# Refining an antibody Fv against a Burkholderia ubonensis tectonin domain-containing protein

Target sequence: MSTGTSWVELPGAANDIGVGSDGSVWVTDTNKVGGGFGIYRWNGTGWDNVSGGAVNISVSPNGLPWVVNSEGAIYRRA

Starting Fv: VH: QVQLVQSGAEVKKPGSSVKVSCKASGYTLKFDPIHWVRQAPGQGLEWIGWIDPVDGDTEYNEKFKGKATITADESTNTAYMELSSLRSEDTAVYYCARQGFGRELGYWGQGTLVTVSS VL: DIQMTQSPSTLSASVGDRVTITCRSSQSVKSPLGHNLLEWYQQKPGKAPKLLIYKATKLQSGVPARFSGSGSGTEFTLTISSLQPDDFATYYCFQSRSTPYTFGQGTKVEVK

Predicted complex (target, then binder):
Amino acid sequence: MSTGTSWVELPGAANDIGVGSDGSVWVTDTNKVGGGFGIYRWNGTGWDNVSGGAVNISVSPNGLPWVVNSEGAIYRRA
Amino acid sequence: QVQLVQSGAEVKKPGSSVKVSCKASGYTLKFDPIHWVRQAPGQGLEWIGWIDPVDGDTEYNEKFKGKATITADESTNTAYMELSSLRSEDTAVYYCARQGFGRELGYWGQGTLVTVSS
Amino acid sequence: DIQMTQSPSTLSASVGDRVTITCRSSQSVKSPLGHNLLEWYQQKPGKAPKLLIYKATKLQSGVPARFSGSGSGTEFTLTISSLQPDDFATYYCFQSRSTPYTFGQGTKVEVK
Repeated sequence: MSTGTSWVELPGAANDIGVGSDGSVWVTDTNKVGGGFGIYRWNGTGWDNVSGGAVNISVSPNGLPWVVNSEGAIYRRA
Repeated sequence: QVQLVQSGAEVKKPGSSVKVSCKASGYTLKFDPIHWVRQAPGQGLEWIGWIDPVDGDTEYNEKFKGKATITADESTNTAYMELSSLRSEDTAVYYCARQGFGRELGYWGQGTLVTVSS
Repeated sequence: DIQMTQSPSTLSASVGDRVTITCRSSQSVKSPLGHNLLEWYQQKPGKAPKLLIYKATKLQSGVPARFSGSGSGTEFTLTISSLQPDDFATYYCFQSRSTPYTFGQGTKVEVK
């Protein structure tokens, strides 16, 4: 099992991150929206905003995220 | 269809208070913050503050702290702004606006004229 | 606080003209994830503001394609490629990068 050899910095800053088994990368940003922070997906060169707000994010093997919002509600992206 | 409908115009005496309502109807998402913006006669737009109806979190322009109090009732999809200790310079049109997930204010109420005169 | 300064304050134009309004912020409005948190609003007398452009360049649904936004960081431009009678109004830029959120002072586009 490889642990890699170096770090590559991506642009931006985020409060939380999740990675799917397909290599999908999702983050919550630092700017507030309803129910938490904005949700973004890495598109290869930048970050695409999607609807919703969250304080924590995790990504399932299918590449789509599950989130917890600021009141503790649980959502999955479908 | 998303709409924000505000309460009607008010004429108030100095020293009194007023509570303006902003009712969301249609497809208003329960998670969208509501902003309040004022426009004094003949003047530009000025941001007052906002509330997240999900958790009640608020932020205010320092200029309006102690003057404005923003609240929300999630069960009725209604936001409120109360202005206290009214003075003549509080005469303005007050708008509510809904923040989308991209932080844009895409839906605005029709405005509520508050006139403070003796 | 981020101050937003628009130029010009008033602009006289004719139907068919290309109109350009600029907005300058005292600090960058670019979020850490690379989005410019800058919007353009149109307001007609007695009416609520109407969103035209968000994230500096994105056209709001239902807004005519003659409207466009450009710029990044601290300098932004709203362009109307061919002014129509419906476009005589006051235009405001707005930043939501950091509180207090702030509008520009407005640009009135009026009949020449």

The site spans target loops around Gly12, Asp29 to Gly36, Ser51 and Glu71, with strand residues including Tyr40, Trp47 and Asn49. Heavy and light chain residues carry H: and L:, while target residues have no prefix. Numbering is sequential along each chain.

All structures and outcomes here are computed, and none has been tested experimentally. Each candidate is compared with the parent sequence, the best design so far.

## Candidate 1

Q: L:Pro32 lies against Ala13 and hydrogen-bonds to Gly12, backbone to backbone. L:Leu33 contacts Gly12, Val27, Asp29, Tyr40 and Trp47. Does L:P32N/L:L33F render the binder less effective?

A: No, it is predicted to be about equally effective, so the parent stays. L:Asn32 adds a hydrogen bond to Thr30, and L:Phe33 also reaches Ala13 and Ala14. The replacements may be neutral or may offset each other.

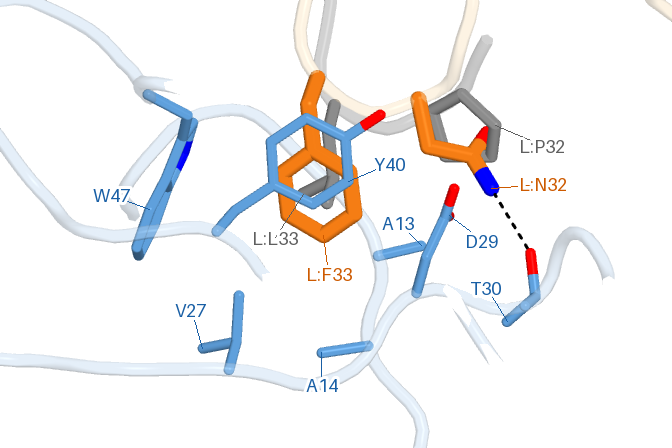
L:P32N/L:L33F near Ala13, Thr30 and Trp47, with old side chains gray, new ones orange and target residues blue. In every panel, a dashed line is a polar contact in that particular model; only those that persist from model to model count as bonds in the text.

## Candidate 2

Q: H:Asp32 has no consistent contact, while H:Gln99 hydrogen-bonds to the Lys32 backbone. How would H:D32P/H:Q99E change engagement with the target?

A: It weakens predicted engagement, and no reliable pose emerges. Glutamate lacks glutamine's hydrogen-bond donor, and proline may distort its loop. The parent stays.

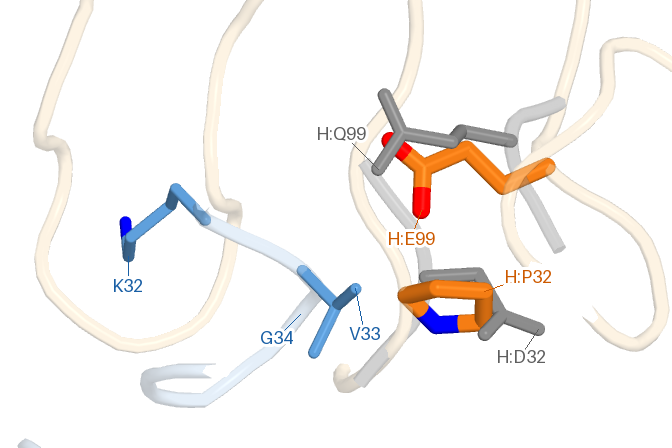
H:D32P/H:Q99E overlaid on the parent's pose near Lys32, Val33 and Gly34.

## Candidate 3

Q: L:Ser31 only grazes Asn31, and L:Pro32 meets Gly12 and Ala13. Hypothetically, would L:S31N/L:P32N make predicted binding worse or better?

A: Better, by prediction, and this becomes the parent sequence. L:Asn31 hydrogen-bonds to Asp29, Asn31 and Tyr40. L:Asn32 bonds to Thr30, and its backbone now pairs with Ala13. Amides both donate and accept hydrogen bonds, which probably suits this polar patch.

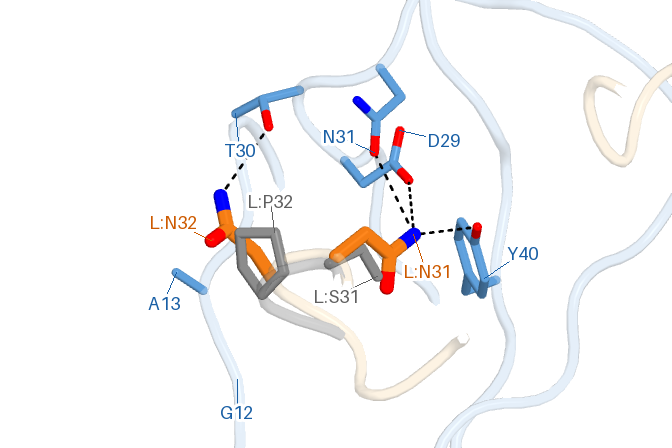
L:S31N/L:P32N near Ala13, Asp29, Thr30, Asn31 and Tyr40.

## Candidate 4

Q: H:Lys30 forms a salt bridge with Glu71. H:Asp52 forms one with Lys32, rests on Gly34 and hydrogen-bonds to the Gly35 backbone. Which word describes the predicted binding consequence of H:K30Y/H:D52S?

A: Decline, and a steep one. The Fv has no dependable placement, plausibly because two charge pairs disappear together. The parent stays.

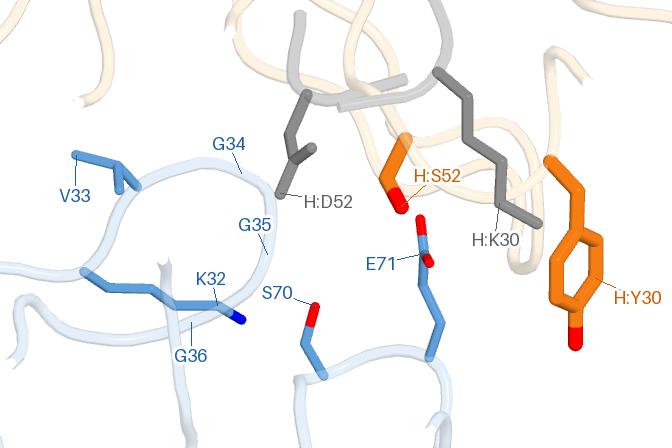
H:K30Y/H:D52S near Lys32, Gly35 and Glu71.

## Candidate 5

Q: H:Trp50 packs against Lys32, the salt-bridge partner of H:Asp52. Would H:W50R/H:D52Y be expected to bind less well than the parent?

A: Yes, far weaker binding is predicted, with the pose uncertain. Arginine may repel Lys32, while tyrosine removes a countercharge and may crowd the glycine loop. Neither is kept.

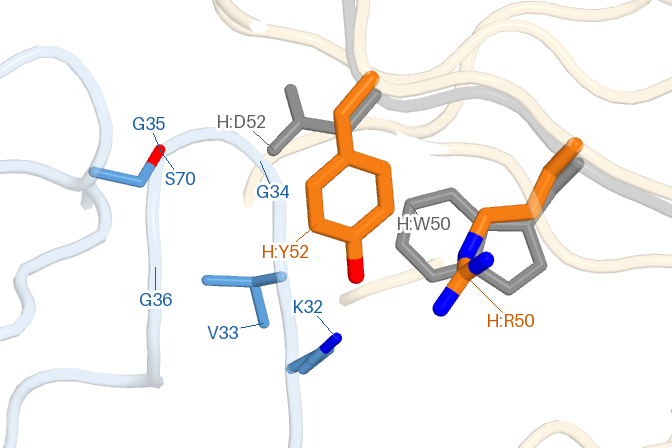
H:W50R/H:D52Y near Lys32, Gly34 and Gly35.

## Candidate 6

Q: H:Phe101 lies across Asn49, Val50 and Ser51, and L:Asn31 bonds to Asp29, Asn31 and Tyr40. Would H:F101L/L:N31M make the binder better?

A: Probably not; it looks much worse in the model, which finds no convincing pose. Methionine cannot reproduce the amide's bonds, and leucine lacks a flat ring, so either could be responsible. The parent stays.

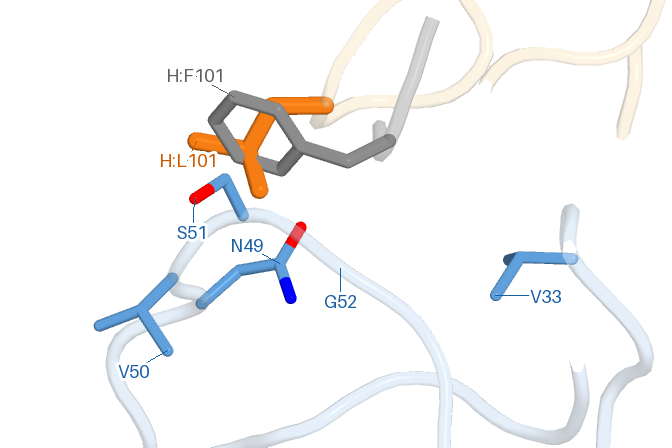
H:F101L near Asn49, Val50 and Ser51.

## Candidate 7

Q: H:Asp55 pairs with Lys32 and hydrogen-bonds to Ser70, while H:Phe101 covers Asn49 to Ser51. Does H:D55E/H:F101I render the binder less effective?

A: Yes, far less effective by prediction, with no settled placement. Glutamate keeps the charge but may overreach, and branched isoleucine may fit poorly where a ring lay. The parent stays.

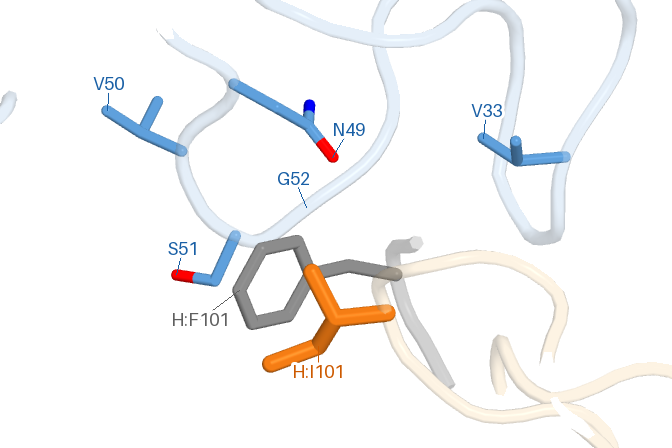
H:F101I near Val33, Asn49 and Ser51.

## Candidate 8

Q: L:Lys55 hydrogen-bonds to Asn49, which H:Phe101 also touches. How would H:F101V/L:K55M change engagement?

A: It greatly weakens predicted engagement and leaves the pose unresolved, so the parent stays. Methionine removes a hydrogen-bond donor. The repeated losses with aliphatic residues at H:101 suggest a need for a ring, although each comes with a second replacement.

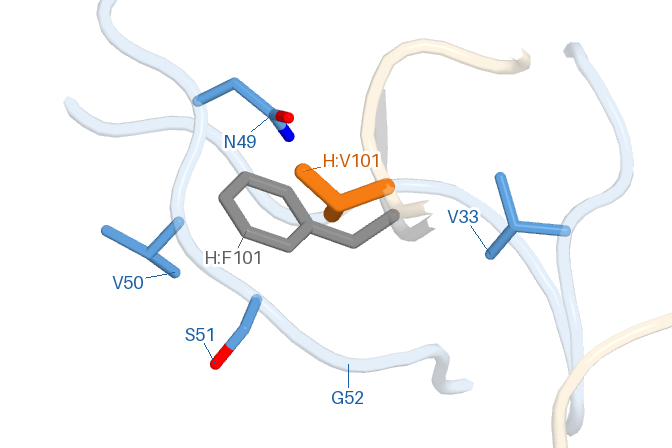
H:F101V near Asn49, Ser51 and Gly52.

## Candidate 9

Q: H:Phe101 rests on Asn49 to Ser51. H:Arg103 touches Asn31 and hydrogen-bonds to the Lys32 backbone. Hypothetically, would H:F101Y/H:R103Q make predicted binding worse or better?

A: Better, according to the model, and both are carried forward. H:Tyr101 keeps the ring's contacts, while H:Gln103 touches only Asn31. L:Arg97 regains a backbone bond to Asn31, but L:Asn31 loses its bond there and H:Asp55 loses its salt bridge. The contacts do not explain the gain.

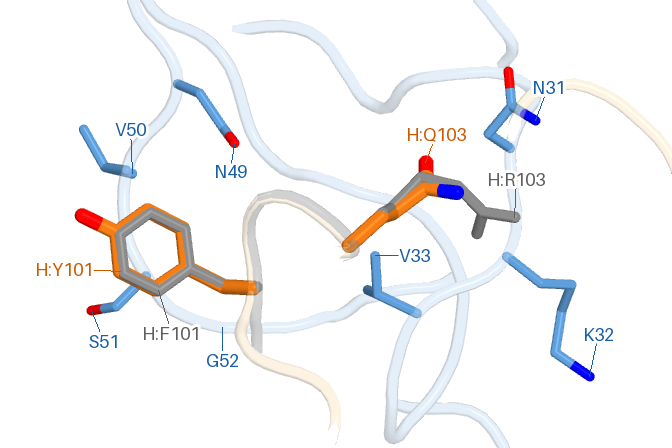
H:F101Y/H:R103Q near Asn31, Lys32, Asn49 and Ser51.

## Candidate 10

Q: H:Asp52 now contacts Gly34 and the Gly35 backbone, and L:Leu37 brushes Asn31. Which word describes the predicted binding consequence of H:D52T/L:L37F?

A: Decline, a large one, without a trustworthy pose. Serine, tyrosine and threonine at H:52 all accompany heavy losses, suggesting that the short acidic side chain matters, though phenylalanine could also crowd the interface. The parent stays.

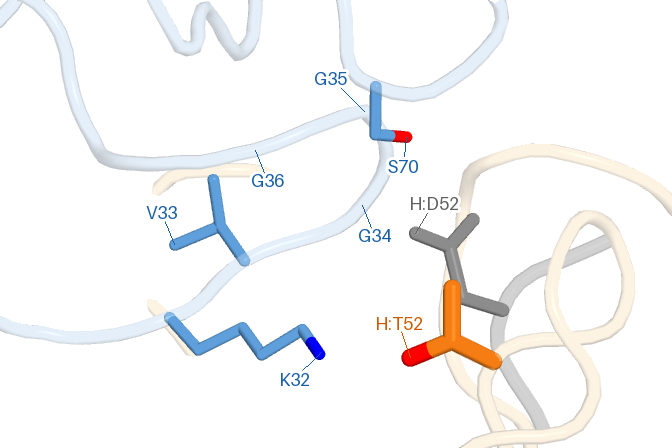
H:D52T near Lys32, Gly34 and Gly35.

## Candidate 11

Q: H:Pro33 touches Gly34, and H:Tyr101 spans Asn49 to Ser51. Would H:P33I/H:Y101F be expected to bind less well than the parent?

A: Yes, much weaker binding is predicted, so the parent stays. H:Ile33 contacts Lys32 to Gly34, and H:Phe101 shifts to Val33, Ser51 and Gly52. H:Asp52 takes over the Lys32 salt bridge from H:Asp57. L:Asn31 regains its bond to Asn31 but loses those to Asp29 and Tyr40, which may account for part of the drop.

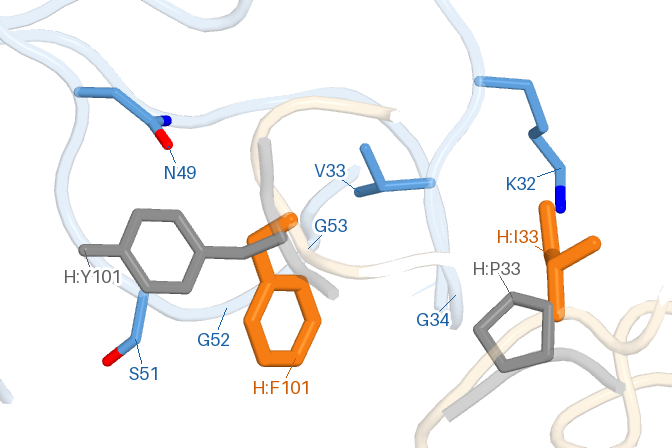
H:P33I/H:Y101F near Val33, Gly34, Ser51 and Gly52.

## Candidate 12

Q: H:Pro33 touches only Gly34, and H:Gln103 only Asn31. Would H:P33L/H:Q103Y make the binder better?

A: Probably, yes; predicted binding improves, and this becomes the parent sequence. H:Leu33 covers Lys32 to Gly34. H:Tyr103 packs against Asn31, Val33 and Tyr40 and hydrogen-bonds to Asp29 and Tyr40. Again H:Asp52 replaces H:Asp57 as the partner of Lys32.

Tyrosine plausibly suits this mixed surface by offering both a ring and a hydroxyl. Isoleucine at H:33 reaches the same residues as leucine in a much poorer candidate, so that coverage alone cannot explain the gain.

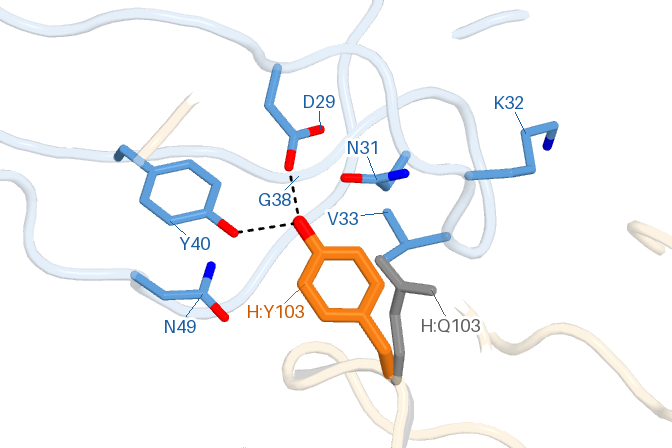
H:Q103Y near Asp29, Asn31, Val33 and Tyr40.

## Candidate 13

Q: H:Tyr101 now rests on Ser51, while L:Asn32 bonds to Thr30 and the Ala13 backbone. Does H:Y101F/L:N32P render the binder less effective?

A: Yes, it is predicted to be less effective, and the parent stays. H:Phe101 touches Val33, Ser51 and Gly52. L:Pro32 keeps the backbone bond but loses Thr30, and L:Asn31 loses its bond to Asn31. The thinner polar network may be the cost.

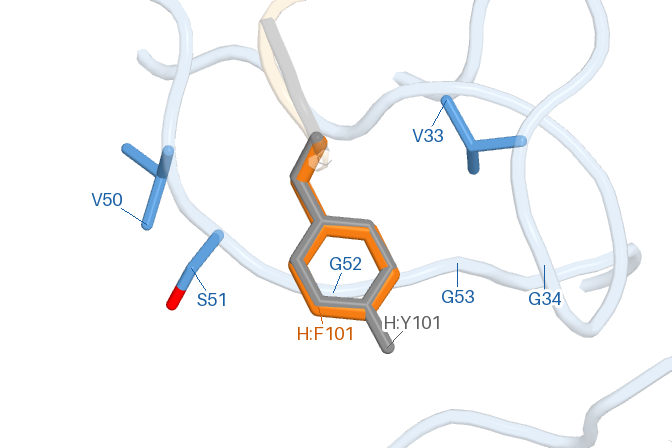
H:Y101F near Val33, Ser51 and Gly52.

## Candidate 14

Q: L:His35 leans on Tyr40 and hydrogen-bonds to the Trp47 backbone, while the L:Arg97 backbone bonds to Asn31. How would L:H35W/L:R97W change engagement?

A: It weakens predicted engagement, so neither is kept. L:Trp35 preserves histidine's contacts, but L:Trp97 merely packs against Asn31. L:Asn31 loses its Asp29 bond, and L:Leu37 and L:Lys55 lose packing, suggesting that the added bulk displaces neighbors.

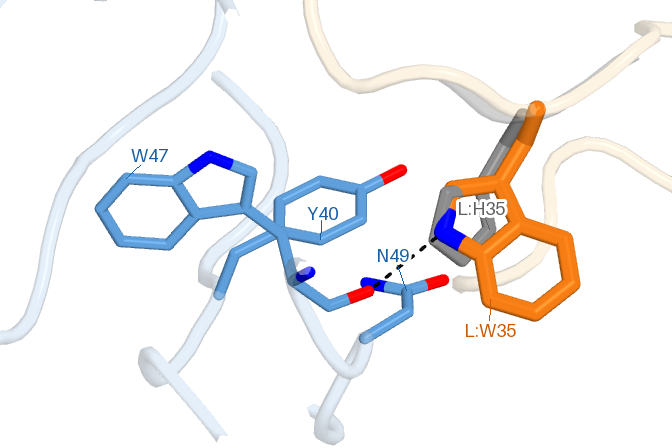
L:H35W near Tyr40, Trp47 and Asn49.

## Candidate 15

Q: H:Val54 touches Gly35 and Glu71, and L:Leu33 sits among Val27, Asp29, Tyr40 and Trp47. Hypothetically, would H:V54M/L:L33F make predicted binding worse or better?

A: Worse, by prediction, so the parent stays. H:Met54 adds Asn69, and L:Phe33 adds Ala13, Ala14 and Thr28. However, the bonds from L:Asn31 to Asn31 and L:Asn32 to Ala13 disappear, perhaps because the larger side chains shift the fit.

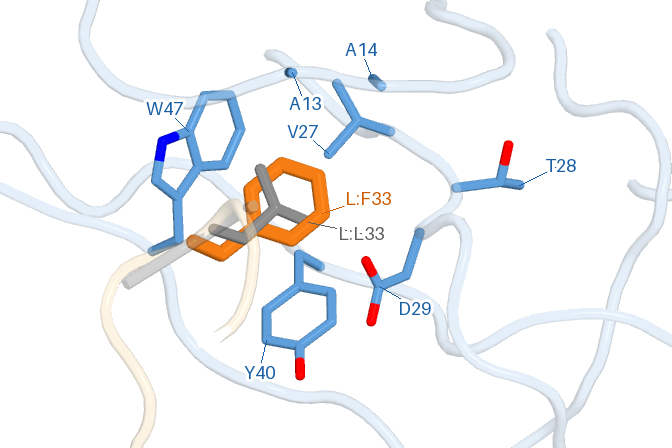
L:L33F near Ala13, Val27, Thr28 and Trp47.

## Candidate 16

Q: L:Leu33 packs beside Tyr40 and Trp47, and L:Arg97 meets Asn31 through its backbone. Which word describes the predicted binding consequence of L:L33F/L:R97Y?

A: Decline, and the parent stays. L:Tyr97 keeps the backbone bond and L:Phe33 adds Ala13 and Ala14, but H:Tyr103 loses its packing against Tyr40 and L:Asn31 its bond to Asn31. No candidate with L:Phe33 improves, so its extra reach may come at its neighbors' expense.

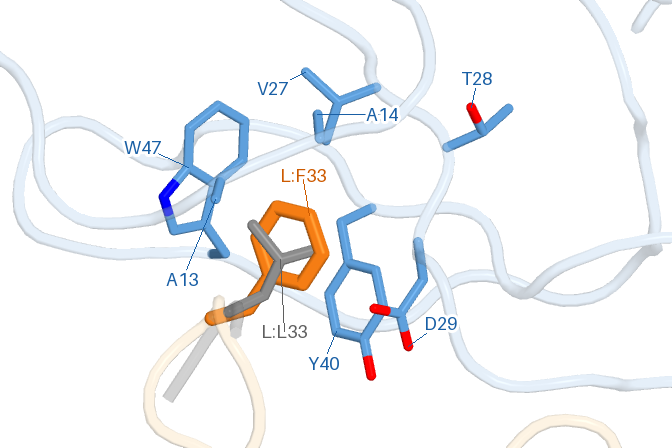
L:L33F near Ala14, Asp29, Tyr40 and Trp47.

## The resulting design

Candidate 12 is the best overall. It differs from the start by H:P33L/H:F101Y/H:R103Y/L:S31N/L:P32N and is predicted to bind far better, with a confidently modelled interface.

Final Fv: VH: QVQLVQSGAEVKKPGSSVKVSCKASGYTLKFDLIHWVRQAPGQGLEWIGWIDPVDGDTEYNEKFKGKATITADESTNTAYMELSSLRSEDTAVYYCARQGYGYELGYWGQGTLVTVSS VL: DIQMTQSPSTLSASVGDRVTITCRSSQSVKNNLGHNLLEWYQQKPGKAPKLLIYKATKLQSGVPARFSGSGSGTEFTLTISSLQPDDFATYYCFQSRSTPYTFGQGTKVEVK

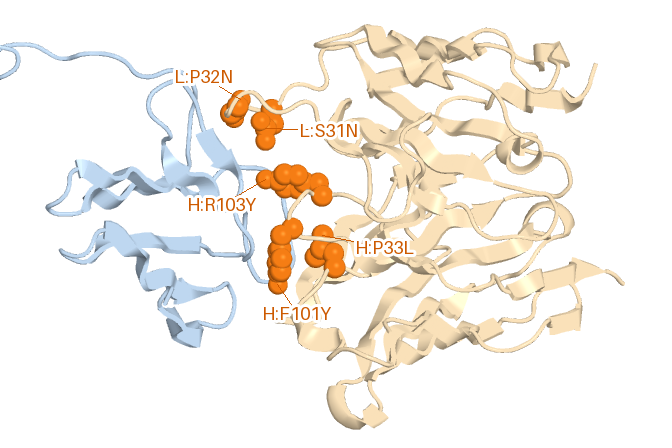
The final complex, with the target pale blue, the binder pale orange and side chains that differ from the start as orange spheres.

## What this target wants

The predictions favor a hydrogen-bond network around Asp29, Thr30, Asn31 and Tyr40, supplied by asparagines at L:31 and L:32 and tyrosine at H:103. Around Lys32 and the glycine loop, they favor acidic H:Asp52, aromatic H:Trp50, the H:Gln99 amide and leucine at H:33.

They also favor a ring at H:101 against Ser51, preferably tyrosine, with H:Lys30 opposite Glu71 and L:Lys55 at Asn49. Near Trp47, moderately sized L:Leu33 and L:His35 suffice.

Since replacements come in pairs, these individual preferences are inferences. The predictions argue against removing the H:52 carboxylate, placing positive charge beside Lys32, putting aliphatic residues at H:101, or adding light-chain bulk that gains packing at the cost of hydrogen bonds.